Interface mutations in a minibinder designed against an Lrp/AsnC family regulator

The starting design was a helical minibinder of 94 residues that lay against its target mainly through its third helix, with some support from its second. The target was an Lrp/AsnC family transcriptional regulator from Bacillales, annotated as a regulator for asnA, asnC and gidA. All structures and effects on binding described here were predicted by computation, and none was measured experimentally.

Target sequence, possibly one domain of the protein: MEYQIDELDRGIIRMLSKDGRLPFSEIANALDVTEKTIRLRYKNLVQNKIIEVVGVVNPIALGLKAGAIIQIKTEQRMMAKVKEELSTLKEVRYITMTSGDYPLLIQINVRSQEDIRDCVLNLDRIEGITAINTIIQLENYKNTFEYL

Starting binder sequence: DREKREYLKQMDELQKVMDKVKDAFDELRKKVDDPEKRKRIERAERQLEDMERQFNNARRRAKKTDDLKLIKAFYYLVDIEALQAMQLLRRARR

This is the structural model for those sequences.
Amino acid sequence: MEYQIDELDRGIIRMLSKDGRLPFSEIANALDVTEKTIRLRYKNLVQNKIIEVVGVVNPIALGLKAGAIIQIKTEQRMMAKVKEELSTLKEVRYITMTSGDYPLLIQINVRSQEDIRDCVLNLDRIEGITAINTIIQLENYKNTFEYL
Amino acid sequence: DREKREYLKQMDELQKVMDKVKDAFDELRKKVDDPEKRKRIERAERQLEDMERQFNNARRRAKKTDDLKLIKAFYYLVDIEALQAMQLLRRARR
């Protein structure tokens, strides 16, 4: 069942997207409603998985200084197994199915570009992978979760 | 810069690896009579062409910049493509 958000919910989302620590009283004042109303709406947004408030870590601070986007070609019958194996790899931050000759795309964060090489070697050993295209990320200009 | 020249020199060595892989595929193609194996070799050769394009592009970009961070990234991409070309040849020989 699709959960529907209204303009008040959008205001809450917009404010928390910029600062997840904002007190409900500040949100209530900005949106001209009661704090009780904000608290109830927030609870509903979280329960329906519309928002999640978490601490976001800078990967550079963890020593994860290199990244790559990797396109993966698989045998059609092996797709599900390959997706499952990729999901277990901690360096894999993102997995998606894409159009074209390479139906899987992953994004990895690792300590160094040498570790990208090692990751590619490990991927090549996964049964069902028939080709790998490696795209080293040189510079990241934008990475945001602000949709509104 | 000495560091840039060293990276470019290492990329020249990796070119020799890519050349050997290409030569090995040419020899493999000449010796294979089985139509099924020949089709597999031809598919591998098309994949090698894609790897070579990536390899050449990275080398060109490394030559055009003095930014050592970028040169290093392009070096590792060149290294990865050469390594994958060798693995592709190994699989094709089976």

On the binder's third helix, Tyr76, Ile80, Leu83, Gln84 and Gln87 rested along the target's helical stretch from Gln113 to Asp124, and Ile80 also reached target Thr134 in a strand. Binder Lys69, Asp79 and Arg91 formed salt bridges with target Glu139, Arg117 and Asp124, respectively. Binder Leu70 and Phe74 met the target's loop residue Leu138, while Gln54, on the second helix, hydrogen-bonded to target Asn133.

The first trial put glutamate in place of Gln87 and left predicted binding about the same. Both side chains lay against target Asp124, so the added negative charge found no new partner and carried no evident penalty. The starting design remained the current lead, the design on which each trial was built and against which it was judged.

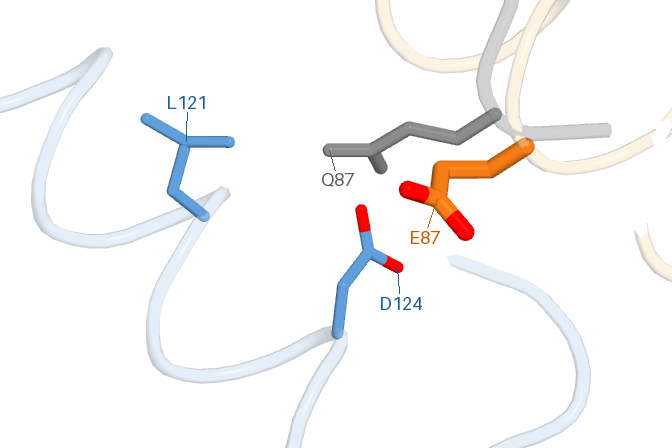
Glutamate (orange) in place of binder Gln87 (gray), with target Leu121 and Asp124 (blue). Only one of the repeated predictions is pictured each time, with dashes for its possible hydrogen bonds; the text counts only contacts that most of the models share.

Threonine in place of Gln54, together with asparagine in place of Gln84, was predicted to diminish binding. The glutamines had contacted target Asn133 and Val120, respectively. Shorter side chains may have fallen short of these partners, but the variant could not be placed reliably on the target, and neither mutation could be blamed alone. Both were dropped.

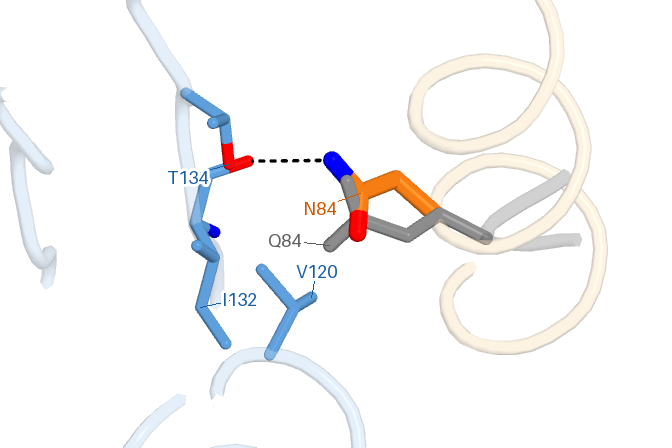
Asparagine in place of binder Gln84, with target Val120, Ile132 and Thr134.

The third trial combined aspartate in place of Gln54 with tyrosine in place of Asp79, for a predicted loss. Its binding position was uncertain, leaving the new contacts unknown. Neutral tyrosine could not have kept the salt bridge to target Arg117, and the short aspartate may have missed target Asn133. The current lead stood.

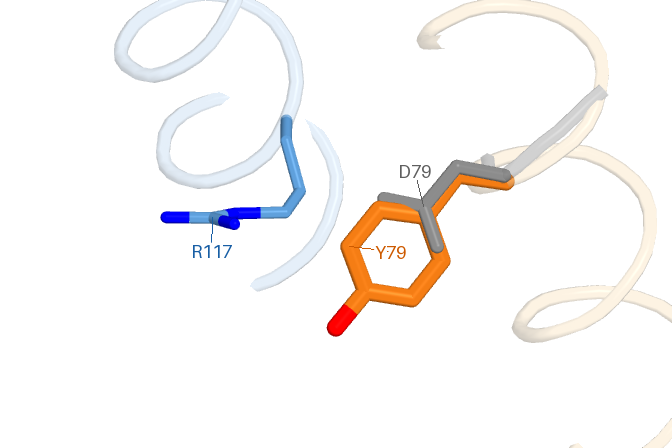
Tyrosine in place of binder Asp79, with target Arg117.

With tyrosine in place of Gln54 and glutamine in place of Arg61, the design was less likely to bind, by the model, and was set aside. Again no dependable complex emerged. Arg61, on the second helix, had only grazed target Leu138, so disturbing the hydrogen bond from Gln54 to target Asn133 seemed the likelier cause, though this was not isolated.

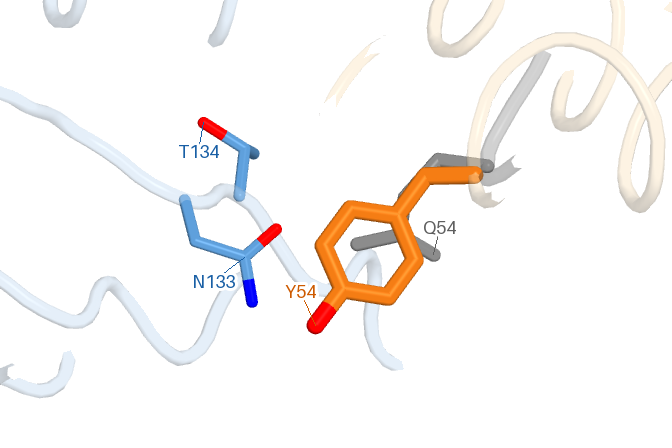
Tyrosine in place of binder Gln54, with target Asn133 and Thr134.

The fifth trial, glutamate in place of Gln84, was predicted to boost binding. Glutamine had rested on target Val120. Glutamate kept that contact, extended to target Ile132 and Asn133, and hydrogen-bonded to both the backbone and the side chain of Thr134. A carboxylate is a strong hydrogen-bond acceptor, which probably suited the donors on this strand. Nearby, binder Gln54 gained a bond to the Thr134 backbone, and binder Leu77 and Leu83 settled against target Ile136 and Val120, respectively. This variant became the current lead.

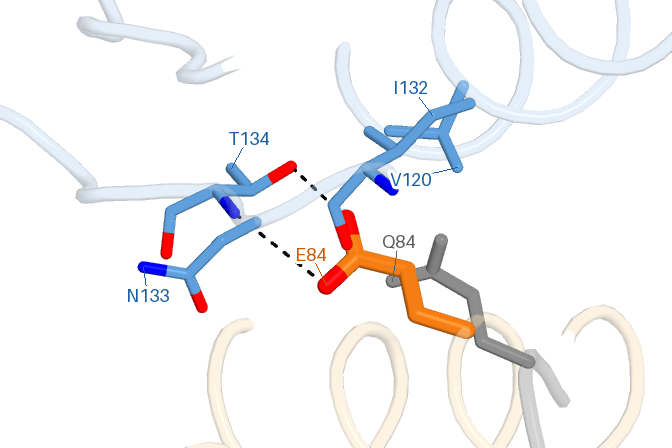
Glutamate in place of binder Gln84, with target Val120, Ile132, Asn133 and Thr134.

Glutamate in place of Leu83 brought a predicted loss. Leucine had covered target Arg117, Val120 and Leu121, whereas glutamate formed a salt bridge to Arg117, kept Leu121 and left Val120. Binder Gln47 and Asp79 gained packing against target Ala131 and Arg117, respectively, but the new interactions apparently did not repay the cost of a charge on a largely nonpolar patch. Leucine was retained.

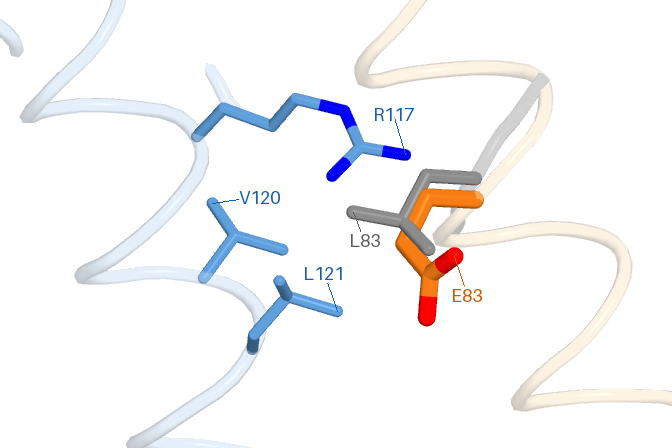
Glutamate in place of binder Leu83, with target Arg117, Val120 and Leu121.

On the second helix, aspartate in place of Gln47 made the design more likely to bind, by the model. Glutamine had simply leaned against Lys73, on a target strand. Aspartate preserved the contact and added a salt bridge, the probable source of the benefit. The mutation was carried forward.

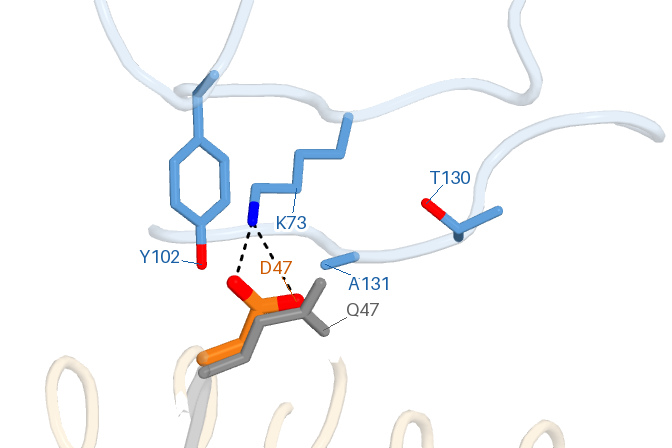
Aspartate in place of binder Gln47, with target Lys73, Tyr102, Thr130 and Ala131.

The eighth trial paired glutamate in place of Arg43 with glutamine in place of Leu77 and gave a predicted gain. Arg43, on the second helix, had lacked a stable partner, while glutamate joined binder Asp47 in pairing with target Lys73. Gln77 kept leucine's contact with target Ile136 and added hydrogen bonds to the backbone of Thr134 and Ile136, as suits an amide that can both donate and accept. Binder Asp47 also gained a hydrogen bond to target Tyr102, and binder Glu84 packed against Thr134. Either mutation or both could have been responsible, and both entered the current lead.

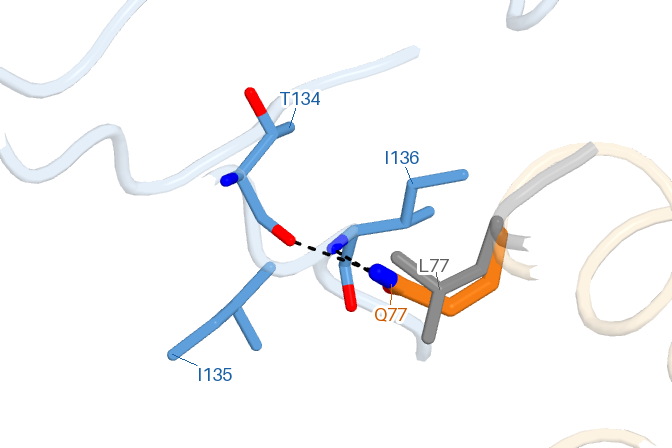
Glutamine in place of binder Leu77, with target Thr134, Ile135 and Ile136.

Tyrosine in place of Leu83 was predicted to diminish binding. The ring still touched target Val120 and Leu121 but gave up Arg117, and the neighbouring binder Glu84 lost its packing against target Thr134. Since neither tyrosine nor glutamate reproduced leucine's packing, the site seemed to prefer a moderately sized aliphatic side chain. Leu83 stayed.

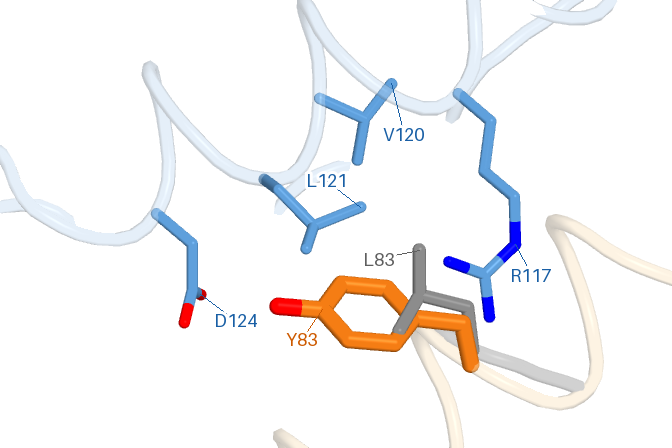
Tyrosine in place of binder Leu83, with target Arg117, Val120, Leu121 and Asp124.

In the tenth trial, methionine in place of Asp47 made no appreciable difference to predicted binding. The salt bridge to target Lys73 and hydrogen bond to Tyr102 gave way to packing against both residues and target Ala131. This broader contact may have offset the polar bonds, particularly with binder Glu43 available to pair with the lysine. The current lead kept aspartate.

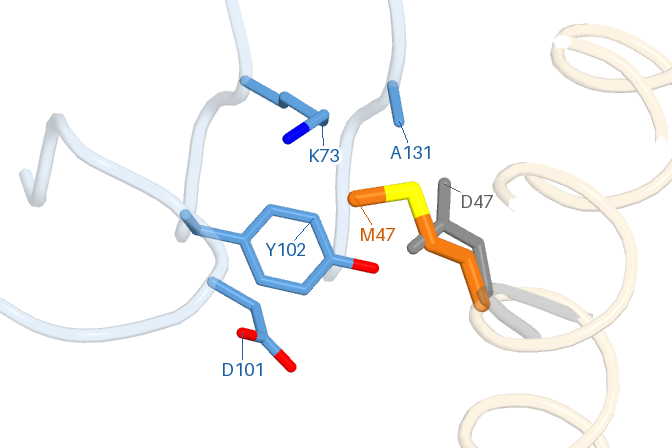
Methionine in place of binder Asp47, with target Lys73, Asp101, Tyr102 and Ala131.

Tyrosine in place of Phe74, combined with lysine in place of Glu84, produced a large predicted loss. No trustworthy arrangement of the complex was obtained. Lysine cannot accept hydrogen bonds as glutamate had from target Thr134, which offered a plausible explanation, but adding a hydroxyl to the ring that had met target Leu138 could also have contributed. Neither mutation was kept.

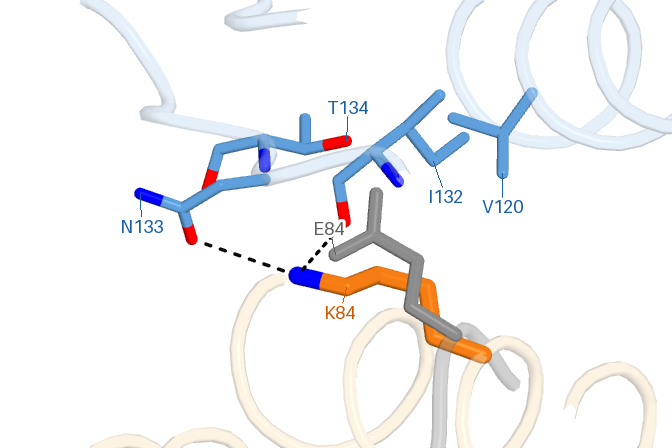
Lysine in place of binder Glu84, with target Val120, Ile132, Asn133 and Thr134.

A variant with glutamate in place of Tyr76 and methionine in place of Gln77 was less likely to bind, by the model. Tyrosine had lain across target Gln113 and Glu114; glutamate held on to Gln113 but brought a like charge close to Glu114. Methionine maintained contact with target Ile136 without glutamine's backbone hydrogen bonds. Repulsion, the missing bonds or both may have been the cause, and the pair was discarded.

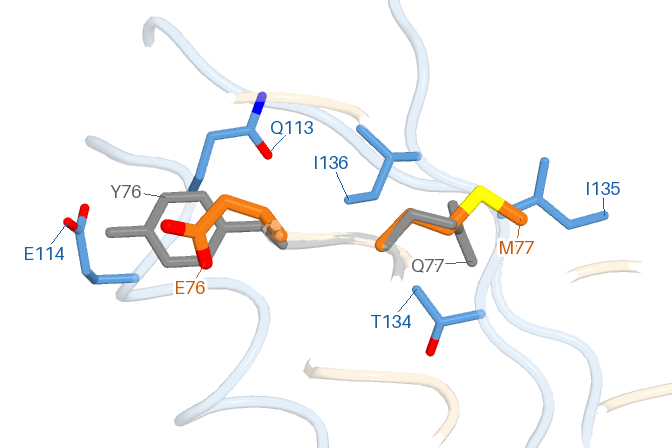
Glutamate in place of binder Tyr76 and methionine in place of Gln77, with target Gln113, Glu114, Thr134 and Ile136.

Leucine in place of Asp50, with phenylalanine in place of Gln87, was predicted to boost binding. Asp50, on the second helix, had made no persistent contact, whereas leucine met target Tyr102 and Asn133. Phenylalanine kept glutamine's contact with target Asp124 and also reached Leu121 and Ile132. Binder Met51 and Leu88 newly touched target Asn133 and Ala131, respectively, although binder Leu83 left target Val120 and binder Glu84 lost its packing against Thr134. Greater burial of nonpolar surface probably explained the result, but the share of each mutation was unresolved. Both were carried forward.

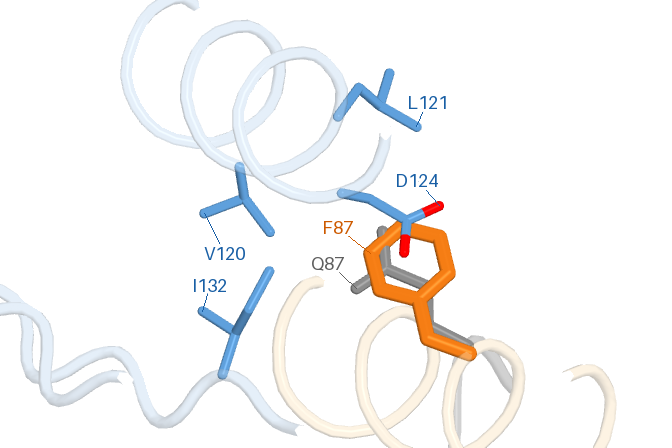
Phenylalanine in place of binder Gln87, with target Val120, Leu121, Asp124 and Ile132.

With leucine in place of Ile80, predicted binding was essentially unchanged. Both isomers contacted target Arg117, Val120 and Thr134, and leucine exchanged target Ile116 for Ile136, apparently an even trade of hydrophobic partners. Isoleucine remained.

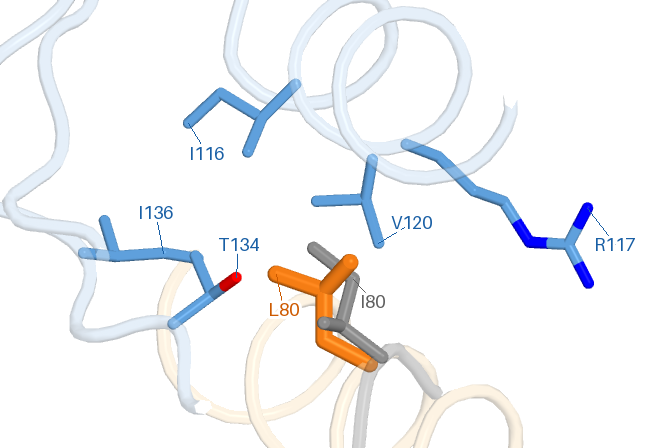
Leucine in place of binder Ile80, with target Ile116, Arg117, Val120, Thr134 and Ile136.

Lysine in place of Arg91 was roughly neutral, by the model. It preserved the salt bridge to target Asp124, the hydrogen bond to the Ile129 backbone and the contact with Thr130. Arginine's bond to the Asp124 backbone was lost and seemed dispensable. The current lead kept arginine.

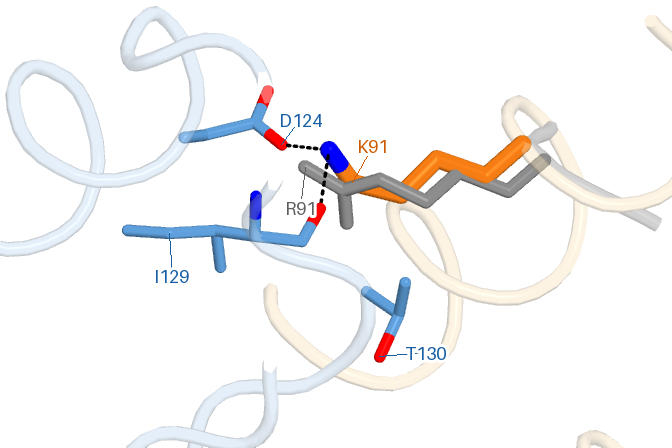
Lysine in place of binder Arg91, with target Asp124, Ile129 and Thr130.

The best design overall came from the thirteenth trial and differed from the start by Glu43, Asp47, Leu50, Gln77, Glu84 and Phe87. By the model it was far more likely to bind than the starting design, and its interface was predicted with confidence.

Final binder sequence: DREKREYLKQMDELQKVMDKVKDAFDELRKKVDDPEKRKRIEEAERDLELMERQFNNARRRAKKTDDLKLIKAFYYQVDIEALEAMFLLRRARR

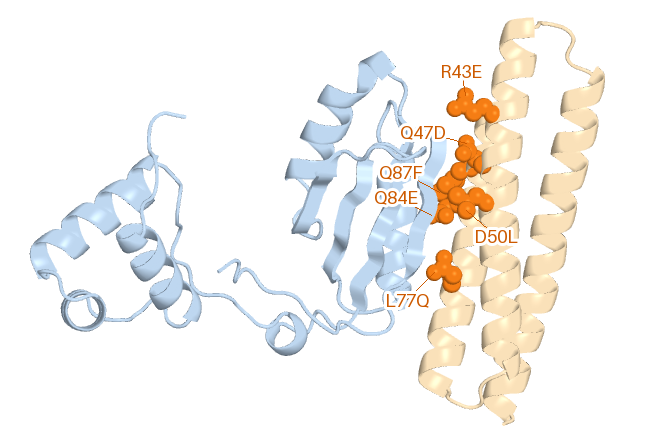
The final complex, with the target in pale blue, the binder in pale orange and the mutated side chains as orange spheres.

Against this target, the predictions favored a binder that combined nonpolar packing on the helical surface with hydrogen bonds to the adjacent strand. For the helical surface, they supported isoleucine or leucine at binder position 80 and leucine at 83, flanked by Asp79 opposite target Arg117 and arginine or lysine at 91 opposite target Asp124. For the strand around target Thr134, they favored glutamate at 84 and, on evidence from paired mutations, glutamine at 77. Acidic residues at binder positions 43 and 47 suited target Lys73, although methionine served about as well at 47 once Glu43 was present. Hydrophobic Leu50 and Phe87 were favored as a pair. The predictions argued against glutamate or tyrosine at 83 and, less firmly because these mutations came in pairs, against lysine or asparagine at 84, an acid at 76 beside target Glu114, and replacement of binder Gln54.